The target was the anti-sigma factor antagonist from Amycolatopsis.

Target sequence: MATAETGFSLTVSDGARVVVTGELDLVTSPKLQEALAELVEAGTPAIEADLTGVTFFDSSALNVLLQTQKLVGEREVTLTISPSRQVRRVIDLTGVAEQFTLA

Starting nanobody, numbered sequentially along the chain: QVQLVESGGGLVQAGGSLRLSCAASGYTFNVFFMGWYRQAPGKERELVAGIDLENGDTYYADSVKGRFTISRDNAKNTVYLQMNSLKPEDTAVYYCAAIDSRYNMRAYWGQGTQVTVSS

The predicted pose of the binder on its target:
């Protein structure tokens, strides 16, 4: 689902891969949270978050990734994140890269 | 806009303990994450311990898990790092940082405090 003027897109493919383009912010990050939570609840053993098309990434989006990583760490689920430059910048700024599997 | 005041560093024998404090002041309304980072000579700065100020979740580098504990006061403007069972490889300059959600994410840094662990 896109918001006006952001070009936001989120798709789930192969029941295991979430692809996001556009901006992840307070408005759009709940959509990512829902998609990832559904995959975790379904017992998907290896989840891929392809964020290479993300052009804006704020604290709400980072929180979604951190909470999902905590959830998968409590289960037999892995989460692999493919970051864009902006996503990587935020992860590096906060220093939480060790919490994630980055591709 | 955010000022950080660090204290508690110093020289300690291996196996000893130190407690670092970091008080944030100024406009802290949008600070959502605070943490302790360290940088040894020739190495990149790394997160040692962090705390999400909205939900209280904590994060640790693997090298310090079980030995270091981050905590905060009730006002959420001071964080502490309790460092136990210190090792020579913990020797570094330790920095406090506060991460503000505005301005496409911005970090405010303290001046750093030296922690030296002798064998």
């Amino acid at each position: 689902m896109a918001t006006a003027e952001t070009g936001f897109s989120l798709t789930v493919s192969d029941g295991a891969r979430v692809v996001v383009t556009g901006e992840l912010d307070l408005v759009t990050s709940p959509k990512l949270q829902e998609a990832l939570a559904e995959l975790v609840e379904a017992g998907t053993p290896a989840i891929e978050a392809d964020l290479t098309g993300v052009t804006f990434f704020d604290s709400s989006a980072l929180n979604v990734l951190l909470q999902t990583q905590k959830l998968v760490g409590e289960r037999e689920v892995t989460l692999t994140i493919s970051p864009s430059r902006q996503v990587r910048r935020v992860i590096d700024l906060t220093g939480v890269a060790e919490q994630f599997t980055l591709a | 806009q955010v000022q950080l005041v660090e204290s508690g560093g110093g020289l300690v024998q291996a196996g000893g303990s130190l407690r670092l404090s970091c008080a944030a002041s100024g406009y802290t309304f949008n600070v959502f994450f605070m943490g302790w980072y360290r940088q040894a000579p020739g190495k990149e700065r790394e997160l040692v311990a962090g705390i999400d100020l909205e939900n209280g979740d904590t994060y640790y580098a693997d090298s310090v898990k079980g030995r270091f504990t981050i905590s905060r006061d009730n006002a959420k403007n001071t964080v502490y790092l309790q460092m136990n069972s210190l090792k020579p490889e913990d020797t570094a300059v330790y920095y406090c940082a506060a991460i503000d959600s505005r301005y496409n994410m911005r970090a405010y840094w303290g001046q750093g405090t030296q922690v030296t662990v002798s064998s």

All structures and effects on binding here were predicted by a model, so they are plausible guesses rather than measurements.

In round 1, the binder replacement Met105Phe weakened predicted binding. In the starting design, the first template, this CDR3 methionine lay against target Asp58, Ser59 and Val90, while its backbone hydrogen-bonded to target Arg89. With phenylalanine, the binder could not be placed reliably, perhaps because a rigid ring could not follow a surface that suited a flexible chain. The template stayed unchanged.

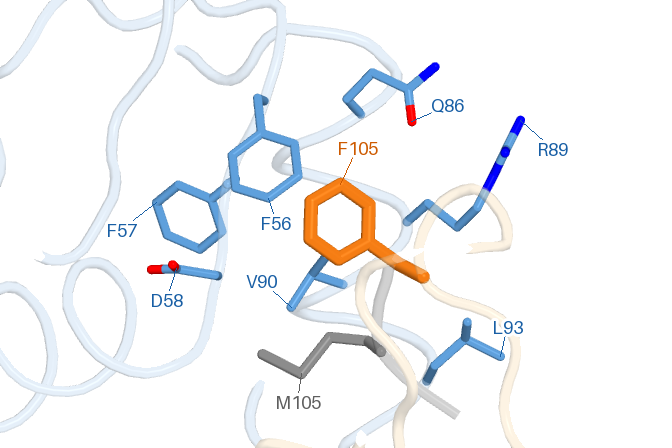
Met105Phe near target Asp58, Arg89 and Val90, with the old side chain in gray, the new one in orange and target residues in blue. The close-ups each come from a single predicted structure, whose polar contacts are dashed; only those that persist from model to model count as bonds in the text.

Round 2 tried Asn104Trp, and predicted binding was much weaker. This CDR3 asparagine had hydrogen-bonded to target Gln86 and, through its backbone, to target Arg89. The variant had no dependable pose, which suggested that a bulky indole was a poor substitute for a small amide among these polar partners.

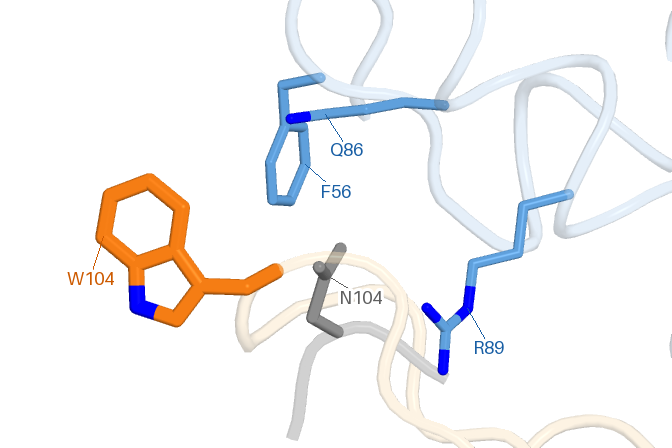
Asn104Trp beside target Phe56, Gln86 and Arg89.

Round 3 combined Asn55Tyr/Ile99Trp and gave weaker predicted binding. Binder Asn55, in CDR2, had only grazed target Asn63 and Gln67, whereas Ile99, in CDR3, had rested on target Thr94. Either aromatic side chain might have crowded the interface, but the modelled complex was uncertain and the two effects could not be separated.

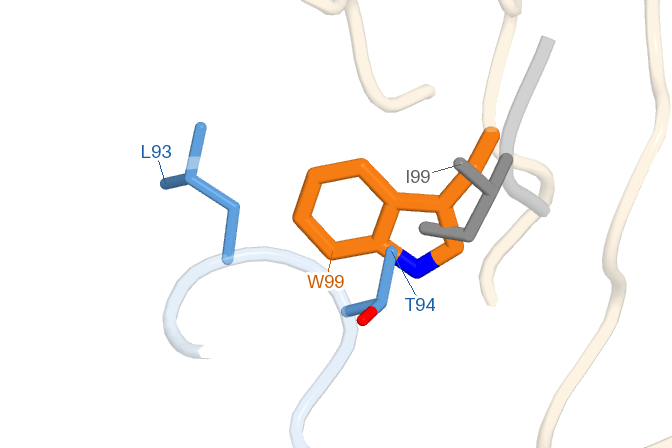
Ile99Trp beside target Leu93 and Thr94.

With Arg106Ala in round 4, predicted binding was weaker than the template's. The CDR3 arginine had made only marginal contact with target Leu93, yet without it the binder's position became unclear. So slight a contact did not explain the loss.

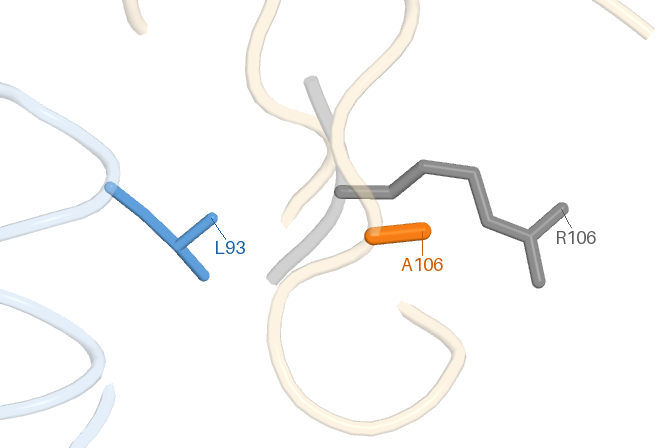
Arg106Ala next to target Leu93.

Round 5 introduced Tyr59Glu, which strengthened predicted binding. The CDR2 tyrosine had leaned on target Leu66, while the glutamate instead hydrogen-bonded to target Gln99, and the binder shifted. Its CDR1 residues Phe32 and Phe33 both gained contact with target Thr94. Its framework Tyr37 gave up packing and hydrogen bonding with that threonine and bonded to the backbone of target Leu93. Binder Glu46 also no longer sat near the like charge of target Glu98. The benefit may have come from this whole rearrangement as much as from the new bond. The variant became the template.

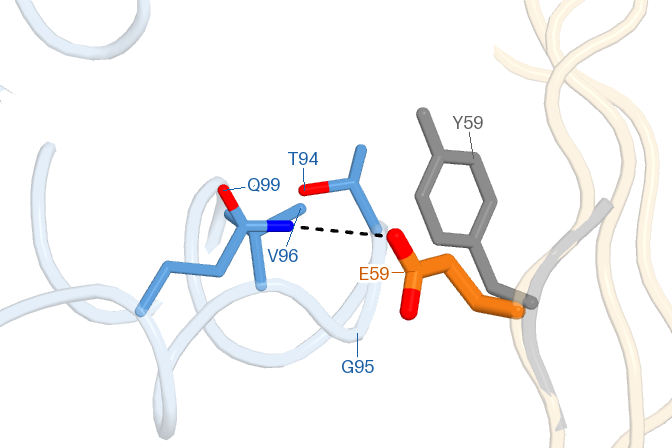
Tyr59Glu near target Val96 and Gln99, with the old binder laid onto the new pose.

In round 6, Phe33Glu/Ala107Leu made predicted binding much weaker. Binder Phe33 had covered target Thr94, and Ala107 in CDR3 had just reached target Leu93. No trustworthy arrangement emerged for the variant. Burying a carboxylate in place of a ring is usually costly, and leucine might have lacked room, but neither replacement was tested alone.

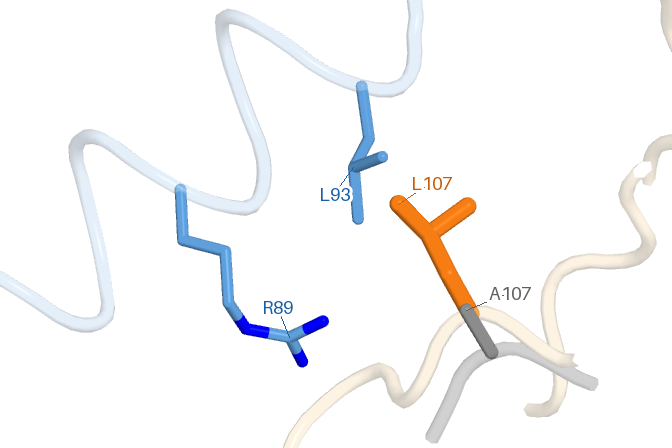
Ala107Leu near target Arg89 and Leu93, with the variant laid onto the earlier design's pose.

Asp52Asn, in round 7, gave stronger predicted binding. This CDR2 aspartate had hydrogen-bonded to target Asn63 in the starting design but had no consistent partner in the current template. The asparagine touched Asn63 only lightly, so the contacts explained little. Removing a negative charge while keeping the shape may have suited this neutral, polar spot. The replacement joined Tyr59Glu in the template.

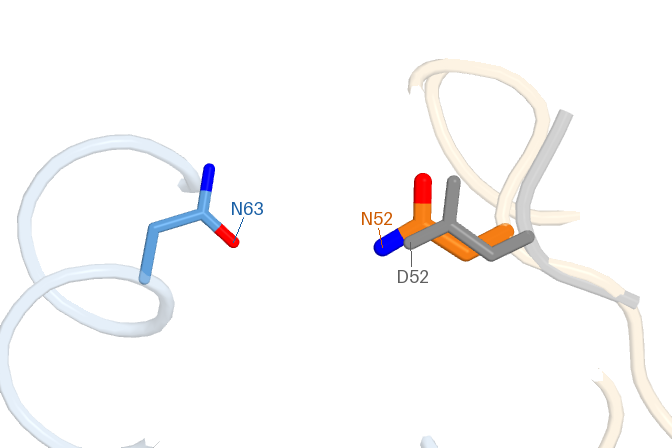
Asp52Asn next to target Asn63.

Round 8 tested Ser101Ala, and predicted binding weakened. Serine and alanine at this CDR3 position both brushed target Asp58 and Ser59. Elsewhere, binder Glu54 gained a hydrogen bond to target Asn63, while binder Trp109 lost its packing against target Leu93. The effect therefore seemed indirect, with the lost nonpolar contact possibly outweighing the new bond.

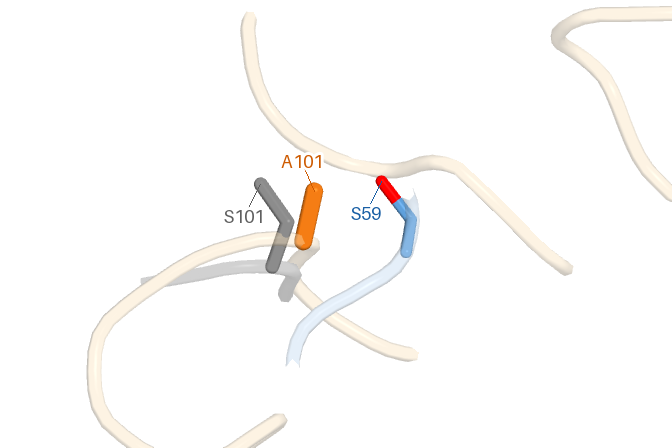
Ser101Ala next to target Ser59.

Round 9 brought Met105Glu and much weaker predicted binding. The binder's methionine had still been lying across target Asp58, Ser59 and Val90, and the glutamate variant had no reliable placement. A carboxylate there would probably have been repelled by Asp58 and poorly matched to Val90. Together with round 1, this suggested a need for a side chain that was both flexible and nonpolar.

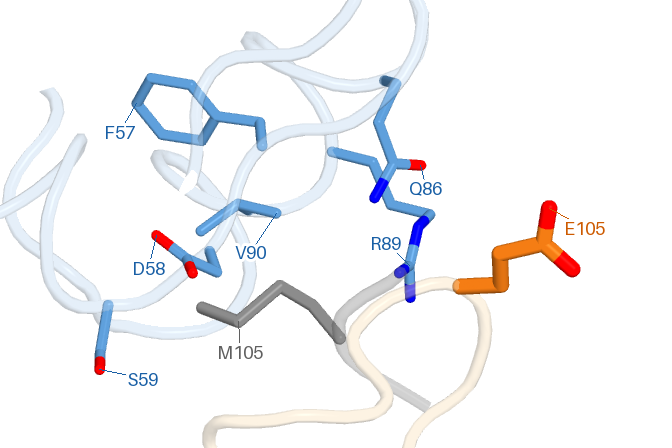
Met105Glu near target Asp58, Ser59, Arg89 and Val90, with the variant superposed on the earlier design's pose.

After Ile99Ala in round 10, predicted binding was far weaker. In the template, the binder's isoleucine pressed against target Leu93. Alanine was probably too short to maintain that hydrophobic contact, and the complex could no longer be modelled with confidence.

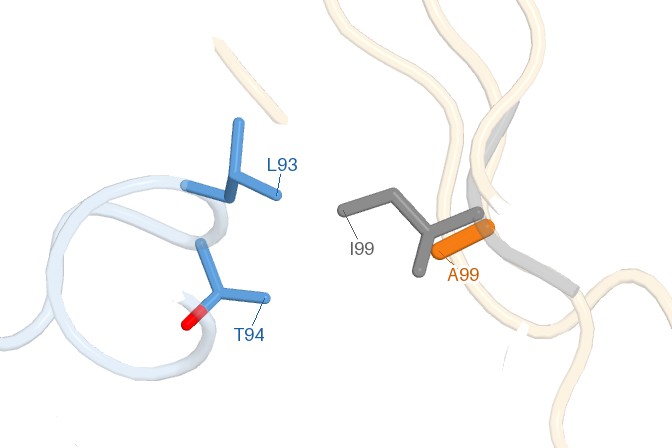
Ile99Ala near target Leu93 and Thr94, with the variant laid onto the earlier design's pose.

In round 11, Asn55Ile strengthened predicted binding. The CDR2 asparagine had held no lasting contact, whereas isoleucine settled against target Asn63. Its neighbours engaged as well: binder Asn52 and Glu54 gained hydrogen bonds to Asn63, and binder Asp57 formed a salt bridge with target Lys70. A branched nonpolar side chain can pack even against a polar residue, and here it may have steadied the loop along the target helix. Ile55 was carried forward in the template.

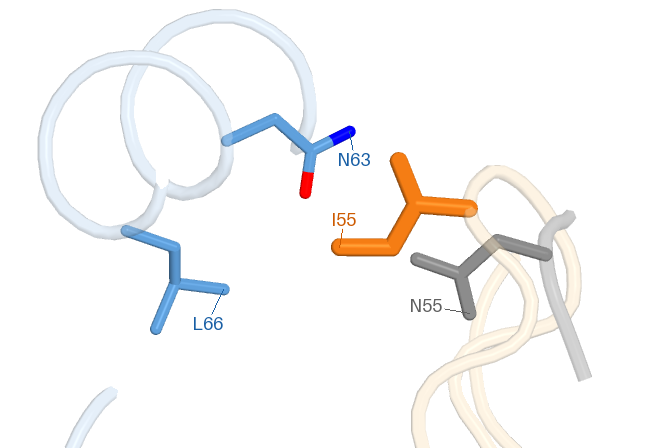
Asn55Ile beside target Asn63 and Leu66.

Round 12 tried Glu54Gln and left predicted binding about the same. Both side chains at this CDR2 position hydrogen-bonded to target Ser59 and Asn63. Those partners are neutral, so reach and hydrogen bonding apparently mattered more than charge. The template kept its glutamate.

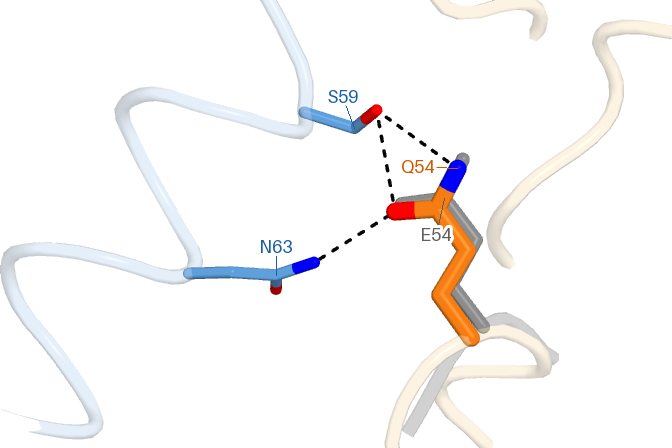
Glu54Gln beside target Ser59 and Asn63.

Phe33Ser followed in round 13, with much weaker predicted binding. The binder's ring had sat against target Thr94, and with a small polar serine no convincing pose was found. Unlike round 6, this round isolated position 33, and it suggested that the phenylalanine's broad nonpolar surface helped anchor the interface.

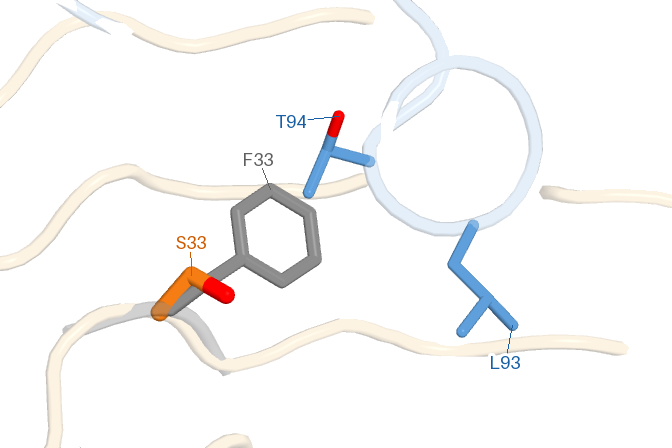
Phe33Ser near target Leu93 and Thr94, with the variant superposed on the earlier design's pose.

In round 14, Glu54Gly greatly weakened predicted binding. The glutamate's hydrogen bonds to target Ser59 and Asn63 disappeared, and glycine made no stable contact in their place. Since glutamine had been tolerated, the likely cause was the loss of those bonds, perhaps compounded by a more flexible loop.

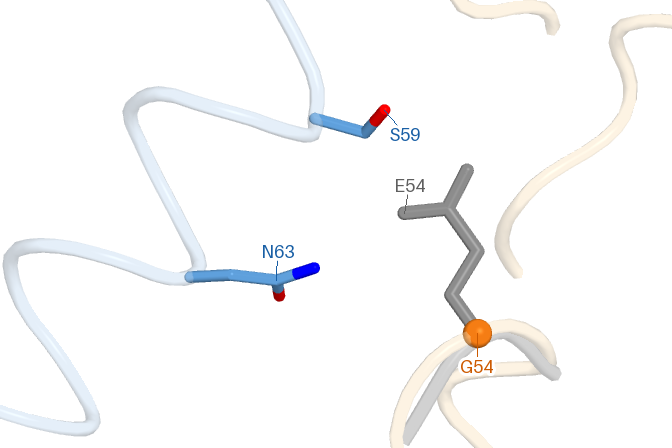
Glu54Gly beside target Ser59 and Asn63.

Round 15 paired Asn30Ser/Glu59Tyr, and predicted binding became stronger. Binder position 30, in CDR1, had no regular contact before or after. Binder Glu59 had lain against target Val96 and hydrogen-bonded to target Gln99, while the restored tyrosine packed against target Leu66 and Gln99. Binder Phe33 gained contact with Val96, and binder Tyr37 left the backbone of target Leu93 to bond with the backbone of Thr94 and pack against that residue again.

Both replacements entered the template, undoing the change made in round 5. The better residue at position 59 may have depended on the rest of CDR2, which now held Asn52 and Ile55, although a contribution from Ser30 could not be excluded.

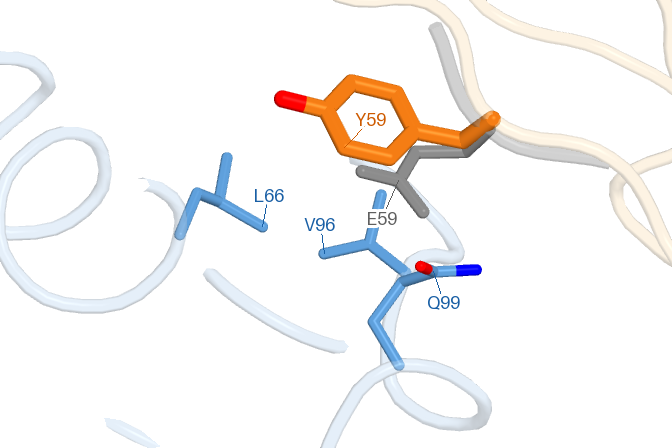
Glu59Tyr near target Leu66, Val96 and Gln99, with the old binder laid onto the new pose.

With Ile55His in round 16, predicted binding was much weaker. The isoleucine had fitted against target Asn63 and Gln67, but histidine only skimmed target Asn63 and Leu66. Binder Phe33 lost target Val96, and binder Tyr37 traded its Thr94 contacts for a bond to the backbone of target Leu93. Binder Asn104 gained a bond to the backbone of target Thr55 and packing against Phe56, evidently without compensating. The flat, polar imidazole seemed unable to seat CDR2 as isoleucine had.

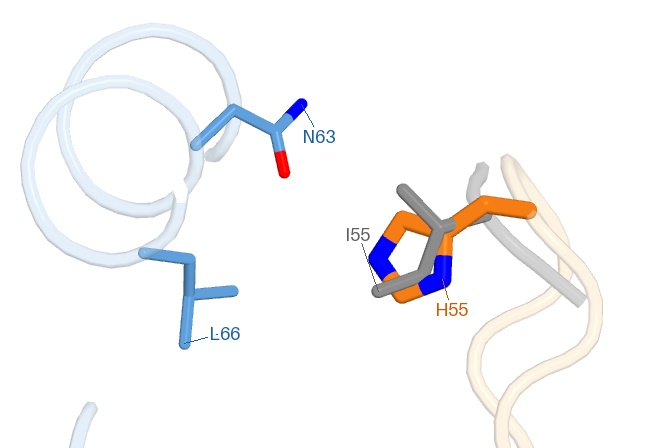
Ile55His near target Asn63 and Leu66, with the old binder laid onto the new pose.

Round 17 tested Phe32Val, which weakened predicted binding. The CDR1 ring had spanned target Ser59, Leu62 and Thr94, whereas valine reached only Ser59. Binder Phe33 again lost target Val96, and binder Tyr37 moved from target Thr94 to the Leu93 backbone. Binder Asn104 picked up packing against target Phe56 and bonded through its own backbone to target Gln86. Hydrophobic character alone appeared insufficient at position 32 without the ring's reach.

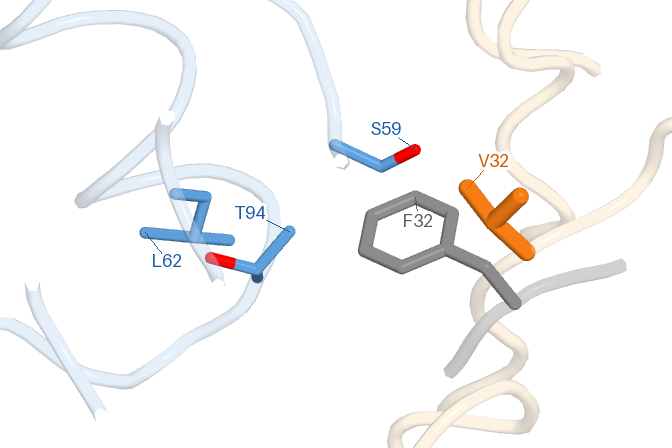
Phe32Val beside target Ser59, Leu62 and Thr94.

Round 18 repeated Glu54Gln on the newer template, and predicted binding was essentially unchanged. Glutamine again preserved the hydrogen bonds to target Ser59 and Asn63, supporting the view that the charge was dispensable. Glu54 stayed in the template.

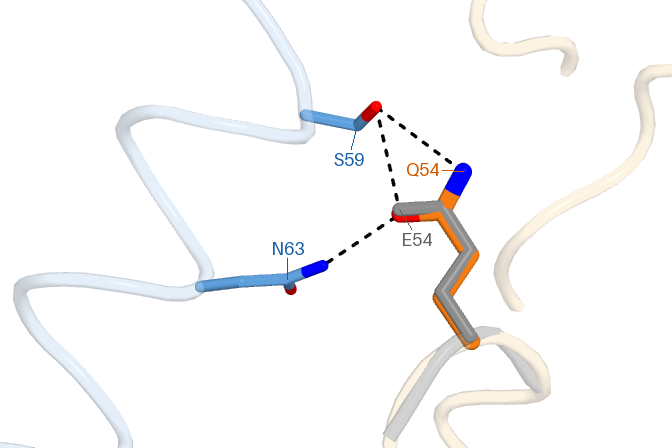
Glu54Gln next to target Ser59 and Asn63.

The best design was the template from round 15, which differed from the start by Asn30Ser/Asp52Asn/Asn55Ile. Its predicted binding was much stronger than the starting design's, and its interface was modelled with confidence.

Final sequence: QVQLVESGGGLVQAGGSLRLSCAASGYTFSVFFMGWYRQAPGKERELVAGINLEIGDTYYADSVKGRFTISRDNAKNTVYLQMNSLKPEDTAVYYCAAIDSRYNMRAYWGQGTQVTVSS

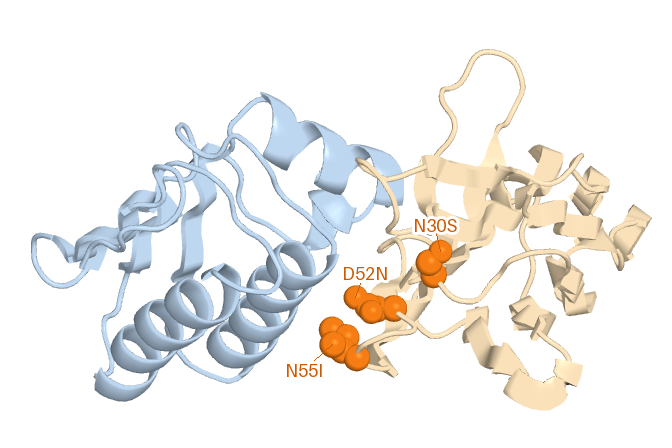
The whole final complex, with the target in pale blue, the binder in pale orange and the side chains that differ from the start as orange spheres.

Overall, the predictions favored a closely fitted, largely nonpolar core. The binder supplied aromatic rings at Phe32 and Phe33 over target Leu62, Thr94 and Val96, a branched Ile99 against target Leu93, and a flexible Met105 across target Asp58, Ser59 and Val90. Binder Tyr37, Leu47 and Ala107 completed the cover of the target stretch from Leu93 to Val96.

Around that core, they favored a neutral amide at binder position 52, glutamate or glutamine at 54 and isoleucine at 55, all gathered on target Asn63. Binder Asp57 paired with target Lys70, and the small, polar Asn104 bonded to target Gln86 and Arg89. Binder position 59 seemed to depend on context, with tyrosine against target Leu66 and Gln99 in the best design. Binder Asp62 lay near the like charge of target Glu98, a possible liability that went untested.

The predictions disfavored shrinking binder positions 32, 33, 54 or 99, placing histidine at 55 or tryptophan at 104, and giving position 105 a rigid ring or a negative charge. They also favored keeping Ser101 and Arg106 over alanine, even though both residues made little direct contact with the target.